# Mutating a minibinder against a YecA family protein

The target is a YecA family protein from Motiliproteus sp. MSK22-1, or possibly one domain of it. The binding site is a largely helical surface, rich in acidic side chains, with hydrophobic patches among them and an exposed loop to one side.

Target sequence: MGALMSSLDHSEQLLPDFDGLANLFVQAGAFCSPAEFHGSLCGHLAAGGRYEPTTWLAAATELMEITEVRDESLVSALQSIYQVSLEQLSNGRFEFSLLVPEDEAPMSVRAEALGQWCHGFLSSYGIAGGGVEGQLSEDALDAIQDMVQISQIAAESGEDEGEEADFVEVFEYVRMSAMLIFSECNTDSVGANGEDQSELEQNPPAGKLLH

Starting binder, 94 residues: MKIFDKKFLKKIRKKTLKRRKMDFEKGLDLLKKYQELEEDDDDDDDDEEEKDEVLENYVEFMENILRYLEKFIEYNGDDEELQEFYEEVKKELQ

Predicted complex (target, then binder):
């Protein structure tokens, strides 16, 4: 029953609202957007990196290129972002969400944020995951190449009627690509139903397979 | 001027659909696991909690696949492969 309560608080485990977080980032003097920040965190997690509770805030301020966080609302949001992101990636399901502007924002702004997300992801993954990258499947390697292309999208001007469908499709692809890369690099902590408890198994080599 | 290249979109759509079909197969494996737990005639409370968790994971997994398909079919109604997969997923849920 205790573990069930943690799982059932899922509605309280959603990512913070983008606009609210963007305001907190500006007030703190952050040098990155919330989208790039979240992408950077997820790239680190995908590479197998983890932060202890006592070191996450320091790592977050380093990502934001600021000295410290004094605003309690921002502290709470940063803690939530870490916990929610790791939980969403570890569940191996479709709950994982990208921190980008709401649907009401202009398409150019949303597309730019998705590119920033990919840029952050690739940057952190590359720094942290250089030694693990040699074990990626062809699908994961292709996904990385596609995310490089997405990270370079510069929104010009104007929209056409098909852009929402296009954005949704690219958004879903990025989301699935991050989950794929995470699952391939975190074989001990990923399961379709959360049943894989890495320290409980001492028998089979976890190797290149998801078990 | 389009934000996303049409050829690129076609490529990633194919990859996304392939992945969703693989995820569907994983969902079927979860359902099989649930059915096996139901058939073991085990009265252990740990087994009851595991059955509930597996079922919850299966339902959420399939509902997320269905939500994706419903959204994409609305924008891509002519795609026969999407339509066929959508009907297959709906059949499994109902």
């Amino acid at each position: 029953m205790g573990a069930l309560m943690s799982s059932l608080d899922h509605s309280e485990q959603l990512l913070p609202d983008f606009d609210g977080l963007a305001n907190l980032f500006v007030q703190a003097g952050a040098f990155c957007s919330p989208a790039e920040f979240h992408g950077s965190l997820c790239g680190h997690l995908a590479a197998g990196g983890r932060y202890e509770p006592t070191t996450w805030l320091a790592a977050a301020t380093e990502l934001m290129e600021i000295t410290e966080v004094r605003d309690e609302s921002l502290v709470s949001a940063l803690q939530s972002i870490y916990q929610v992101s790791l939980e969403q990636l570890s569940n191996g399901r479709f709950e994982f969400s990208l921190l980008v502007p709401e649907d009401e924002a202009p398409m150019s702004v949303r597309a730019e944020a998705l590119g920033q997300w990919c840029h952050g992801f690739l940057s952190s993954y590359g720094i942290a995951g250089g030694g693990v990258e040699g074990q990626l499947s062809e699908d994961a390697l292709d996904a990385i190449q596609d995310m490089v292309q997405i990270s370079q999208i510069a929104a010009e001007s104007g929209e056409d009627e098909g852009e929402e469908a296009d954005f949704v499709e690219v958004f879903e692809y990025v989301r699935m690509s991050a989950m794929l890369i995470f699952s391939e690099c975190n074989t001990d902590s990923v399961g379709a139903n959360g049943e894989d408890q890495s320290e409980l198994e001492q028998n089979p080599p976890a190797g290149k397979l998801l078990h | 001027m389009k934000i996303f290249d049409k050829k690129f979109l076609k490529k990633i759509r194919k990859k996304t659909l392939k992945r969703r079909k693989m995820d569907f197969e994983k969902g079927l494996d979860l359902l099989k696991k649930y059915q096996e737990l139901e058939e073991d005639d085990d009265d252990d409370d740990d087994d009851e909690e595991e059955k509930d968790e597996v079922l919850e994971n299966y339902v959420e997994f399939m509902e997320n696949i269905l939500r994706y398909l419903e959204k994409f079919i609305e924008y891509n109604g002519d795609d026969e492969e999407l339509q066929e997969f959508y009907e297959e997923v709906k059949k499994e849920l109902q």

All structures and changes in binding described here are computed, not measured. The binder meets the site with an N-terminal loop and two helices. Each mutant is made from, and compared with, the incumbent, the best design up to that point.

## R13H/E60P

With R13H/E60P, predicted binding is unchanged, so the starting design stays. In binder helix 1, His13 trades a salt bridge to target Glu169 for a hydrogen bond. In helix 2, Pro60 cannot pair with target Arg93, but binder Glu56 takes over that salt bridge, which may cushion the loss.

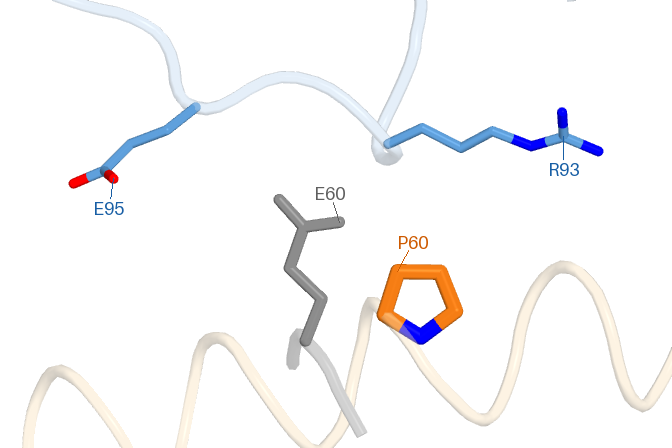
E60P beside target Arg93 and Glu95, with the old side chain gray, the new one orange and target residues blue. Dashes in these pictures mark polar contacts in a single prediction; some don't hold up in repeat predictions, and the text doesn't count them.

## M1F/N57E

M1F/N57E makes no appreciable difference to predicted binding. The binder repositions, with its terminal Phe1 only grazing target residues Glu156 to Glu159. Glu57 in helix 2 loses the asparagine's hydrogen bond to target Arg93, which therefore looks dispensable.

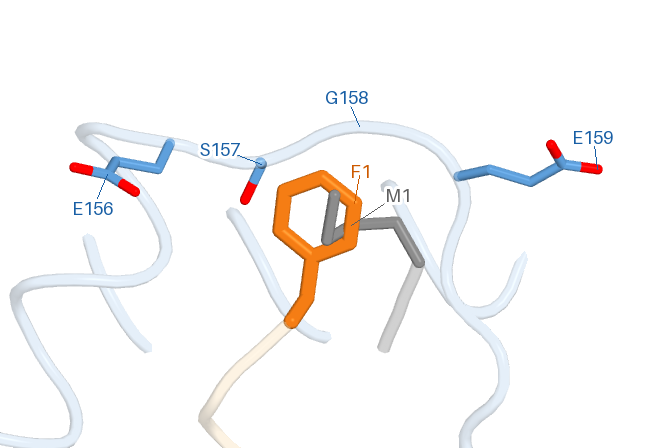
M1F near target Glu156, Ser157, Gly158 and Glu159, with the old binder overlaid on the new pose.

## T16V/F61I

For T16V/F61I, the predicted effect is neutral. Val16 in binder helix 1 keeps target Met176 and adds contact with Glu169 and Tyr173, while binder Ile61 loses the phenylalanine's hold on target Arg93 and Phe94. Gain and loss may cancel.

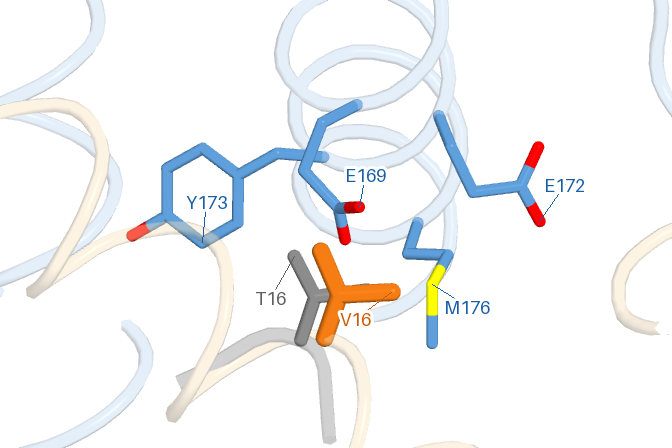
T16V among target Glu169, Glu172, Tyr173 and Met176.

## K2N/N64V

K2N/N64V leaves predicted binding unchanged. Binder residue 2 only skims the target in either form, and Val64 in helix 2 rests against target Phe94 as asparagine did. The added hydrophobicity brings no evident benefit.

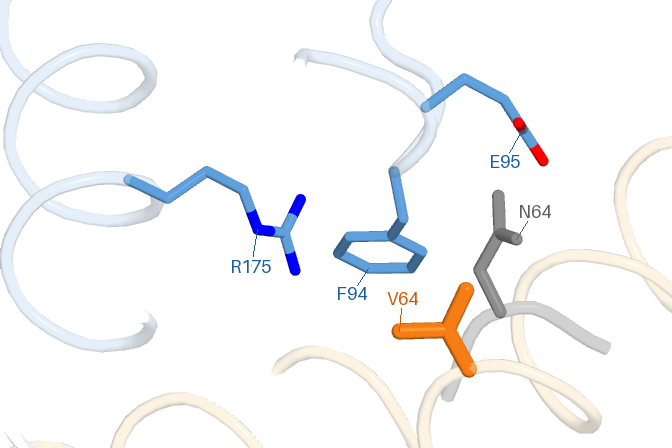
N64V with target Phe94, Glu95 and Arg175.

## F4I/F72A

With F4I/F72A, predicted binding is reduced, and the mutant is dropped. In the binder's N-terminal loop, Ile4 keeps target Ile153 and Val170 but loses Asp166 and Phe167. In helix 2, Phe72 covered target Val168, Glu169 and Glu172, whereas alanine scarcely reaches Glu169. Lost packing is the likely cause, though either mutation could be responsible.

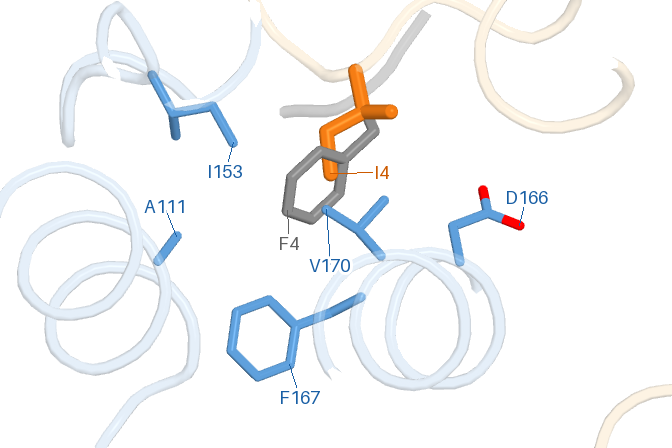
F4I with target Ala111, Ile153, Asp166, Phe167 and Val170.

## F61M/I65L

F61M/I65L has a neutral predicted effect. Binder Phe61 lay against target Arg93 and Phe94, and Ile65 against Phe94. Neither replacement keeps a consistent contact, so this edge of helix 2 seems to contribute little.

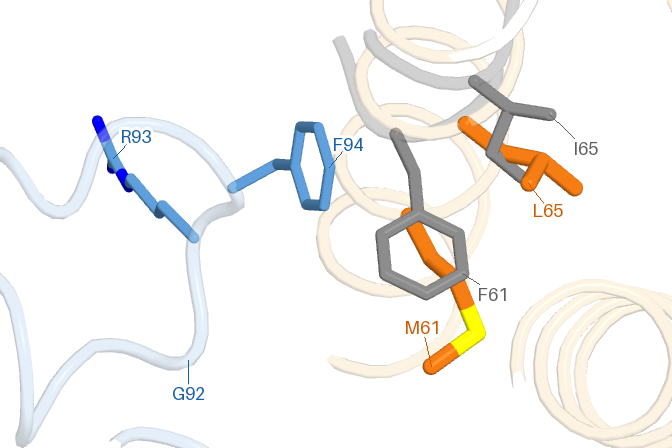
F61M and I65L near target Gly92, Arg93 and Phe94.

## R20G/Y75E

For R20G/Y75E, the predicted effect is negative. Gly20 gives up the salt bridge to target Glu172 and most contact with Met176, and glycine may also loosen binder helix 1. At the end of helix 2, Glu75 touches target Ala165 and Val168 but replaces an aromatic ring with an acid in already acidic surroundings. The binder moves, and the starting design remains the incumbent.

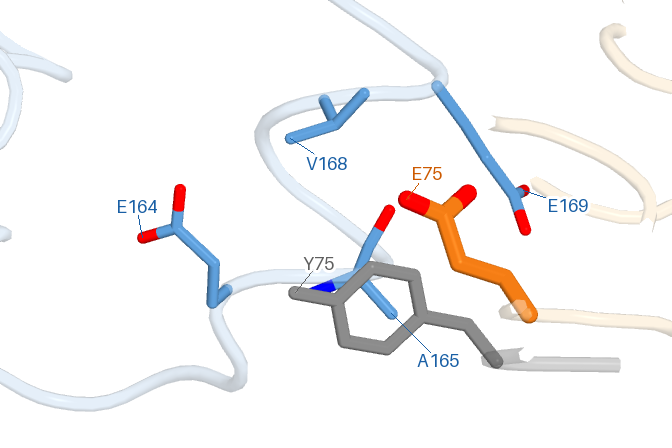
Y75E with target Glu164, Ala165, Val168 and Glu169.

## I3V/R20K

I3V/R20K yields unchanged predicted binding, despite a shift in placement. The shorter Val3 loses target Met107 and only brushes Ala111 and Ile153. Binder Lys20 reproduces arginine's contacts, including the salt bridge to target Glu172 and the unfavorable proximity to Arg175.

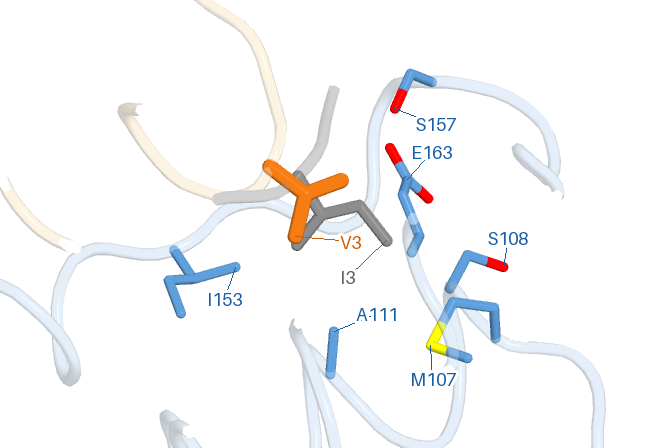
I3V with target Met107, Ser108, Ala111, Ile153, Ser157 and Glu163.

## T16V/D23K

T16V/D23K reduces predicted binding and is discarded. The binder settles differently: Val16 meets target Tyr173 instead of Met176, and binder Ile12 loses target Glu169 and Val170. Lys23, further along helix 1, touches target Phe94 as aspartate did. Since T16V was tolerated alongside F61I, suspicion falls on the charge reversal, but its own contacts do not explain the loss.

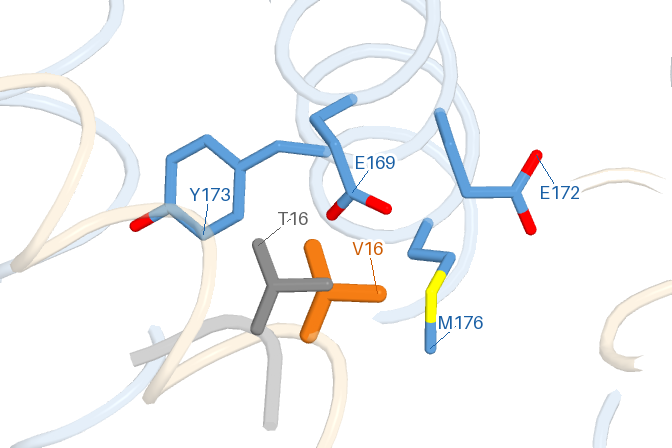
T16V with target Glu169, Glu172, Tyr173 and Met176.

## Y68H/N76H

With Y68H/N76H, predicted binding is improved, and this mutant becomes the incumbent. In binder helix 2, Tyr68 lay against target Glu172; histidine instead contacts Glu95 and Arg175, hydrogen-bonding to the latter. A compact ring that can donate or accept hydrogen bonds plausibly suits this mix of charges. Just past the helix, His76 makes glancing contact with target Glu169, where asparagine had no lasting partner. The mutations share the credit.

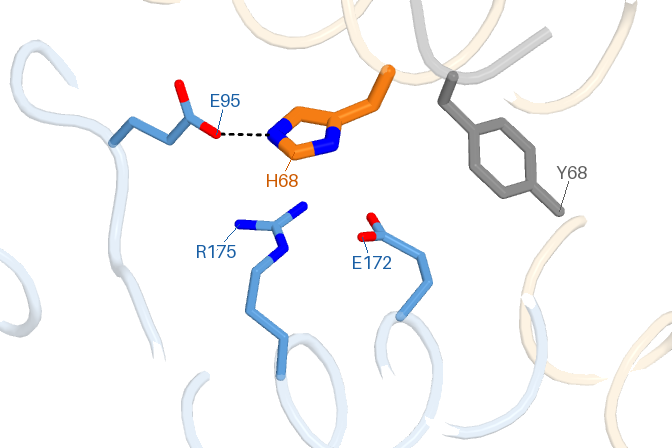
Y68H among target Glu95, Glu172 and Arg175.

## M1V/K18R

M1V/K18R leaves predicted binding where it was. Val1 loses methionine's faint contact with target Glu159 and Glu161. In binder helix 1, Arg18 preserves lysine's salt bridge to target Asp139, so either base appears to serve.

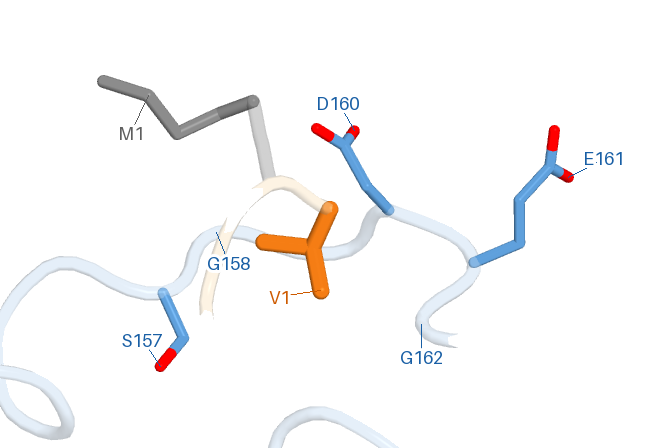
M1V near target Ser157, Gly158, Asp160, Glu161 and Gly162, with the old binder overlaid on the new pose.

## K11R/E63R

The predicted effect of K11R/E63R is positive, and both mutations are carried forward. In the incumbent, Lys11 of helix 1 only just reaches target Asp146; arginine, with its longer reach and broad guanidinium, forms a salt bridge. Binder Ile12 also gains contact with that aspartate. Residue 63 in helix 2 has no regular partner in either form, although reversing its charge could help against an acidic target.

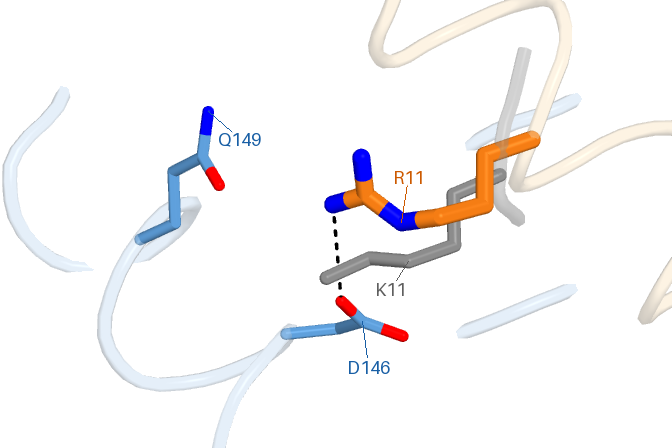
K11R beside target Asp146 and Gln149.

## R19E/E60D

R19E/E60D gives reduced predicted binding and is set aside. Arg19 in binder helix 1 lay along target Met176 and Leu180 and hydrogen-bonded to the Met176 backbone. Glutamate keeps only the Met176 packing and puts a negative charge near target Asp139, and the binder shifts. Binder Asp60 gains a salt bridge to target Arg93, making R19E the likelier culprit.

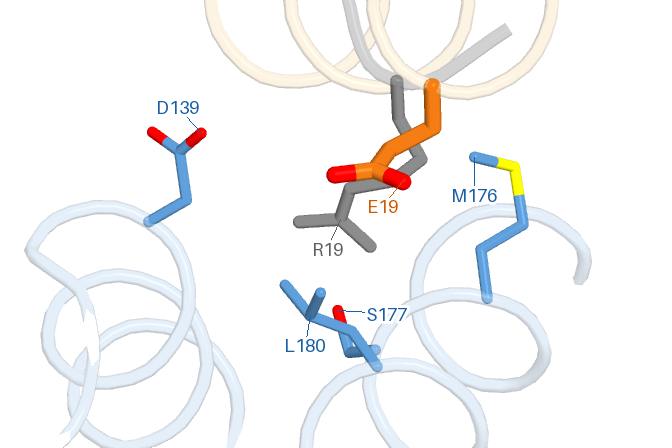
R19E with target Asp139, Met176, Ser177 and Leu180.

## F4V/D47N

With F4V/D47N, predicted binding is essentially unchanged. The binder repositions and Val4 loses the phenylalanine's contacts with target Ile153, Asp166 and Val170, while binder residue 47 stays clear of the interface. This tolerance hints that F72A caused the loss in F4I/F72A, although the backgrounds differ.

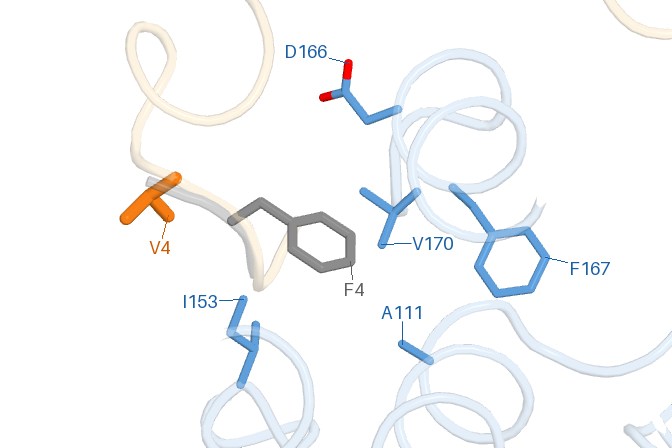
F4V with target Ala111, Ile153, Asp166, Phe167 and Val170.

## R20M/F72L

R20M/F72L improves predicted binding and becomes the incumbent. Binder Met20 gives up the salt bridge to target Glu172 but lies between Phe94 and Met176, a good setting for a flexible nonpolar chain. Binder Leu72 keeps target Glu169 and exchanges Val168 for Glu172, which now also hydrogen-bonds to binder His68. A better hydrophobic fit may outweigh the lost ion pair, though neither mutation is tested alone.

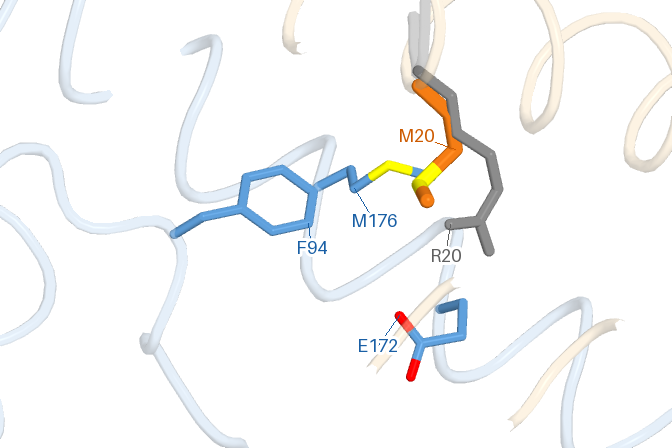
R20M among target Phe94, Glu172 and Met176.

## I12L/Y58F

For I12L/Y58F, the predicted effect is negative, so the incumbent stands. Leu12 in binder helix 1 keeps target Asp146 and Tyr173 and adds Val170; residue 58 in helix 2 makes no persistent contact either way. The binder moves, however, parting its Asp23 from target Phe94 and its Glu56 from Arg93. Altered packing may be responsible, but the local contacts do not show why.

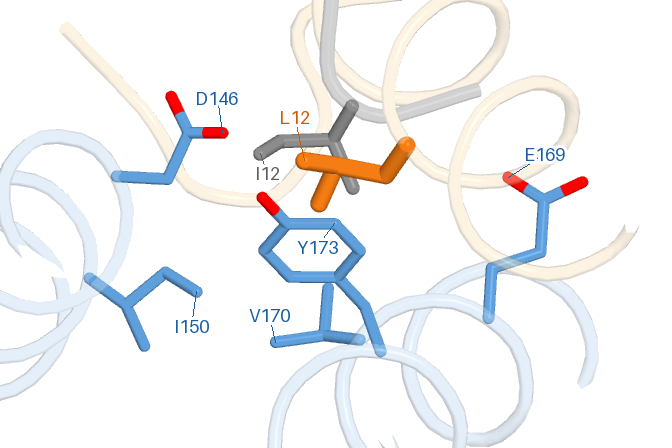
I12L with target Asp146, Ile150, Glu169, Val170 and Tyr173.

## The resulting design

The best design overall carries K11R/R20M/E63R/Y68H/F72L/N76H. Its predicted binding is greatly improved over the start, and its interface is modelled with confidence.

Final sequence: MKIFDKKFLKRIRKKTLKRMKMDFEKGLDLLKKYQELEEDDDDDDDDEEEKDEVLENYVEFMRNILRHLEKLIEYHGDDEELQEFYEEVKKELQ

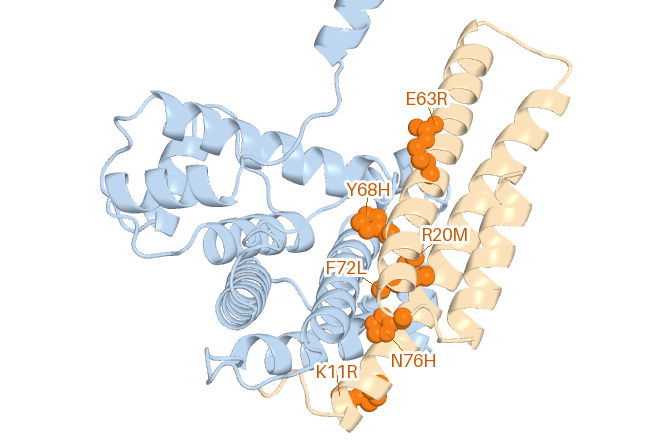
The final complex, with the target pale blue, the binder pale orange and side chains that differ from the start as orange spheres.

## What this target wants

The predictions favor a basic face on binder helix 1: Arg11 and Lys15 against target Asp146, Arg13 against Glu169, lysine or arginine at 18 against Asp139, and Arg19 hydrogen-bonding to Tyr173, Ser177 and the Asp139 backbone. Nonpolar side chains lie among them, with binder Phe8 at target Ile150, Ile12 at Tyr173, and Met20 at Phe94 and Met176.

On and just beyond helix 2, they favor histidine at 68, hydrogen-bonded to target Glu172 and Arg175; leucine at 72, against Glu169 and Glu172; tyrosine at 75, over Glu164, Ala165 and Val168; and histidine at 76, bonded to Glu169 and the Ala165 backbone. The binder's first few residues and positions 57, 61, 64 and 65 appear tolerant.

The predictions argue against acids at binder positions 19 and 75, very small residues at 20 and 72, lysine at 23, and the I12L/Y58F pair. Because the mutations all came in pairs, each single-position preference remains an inference.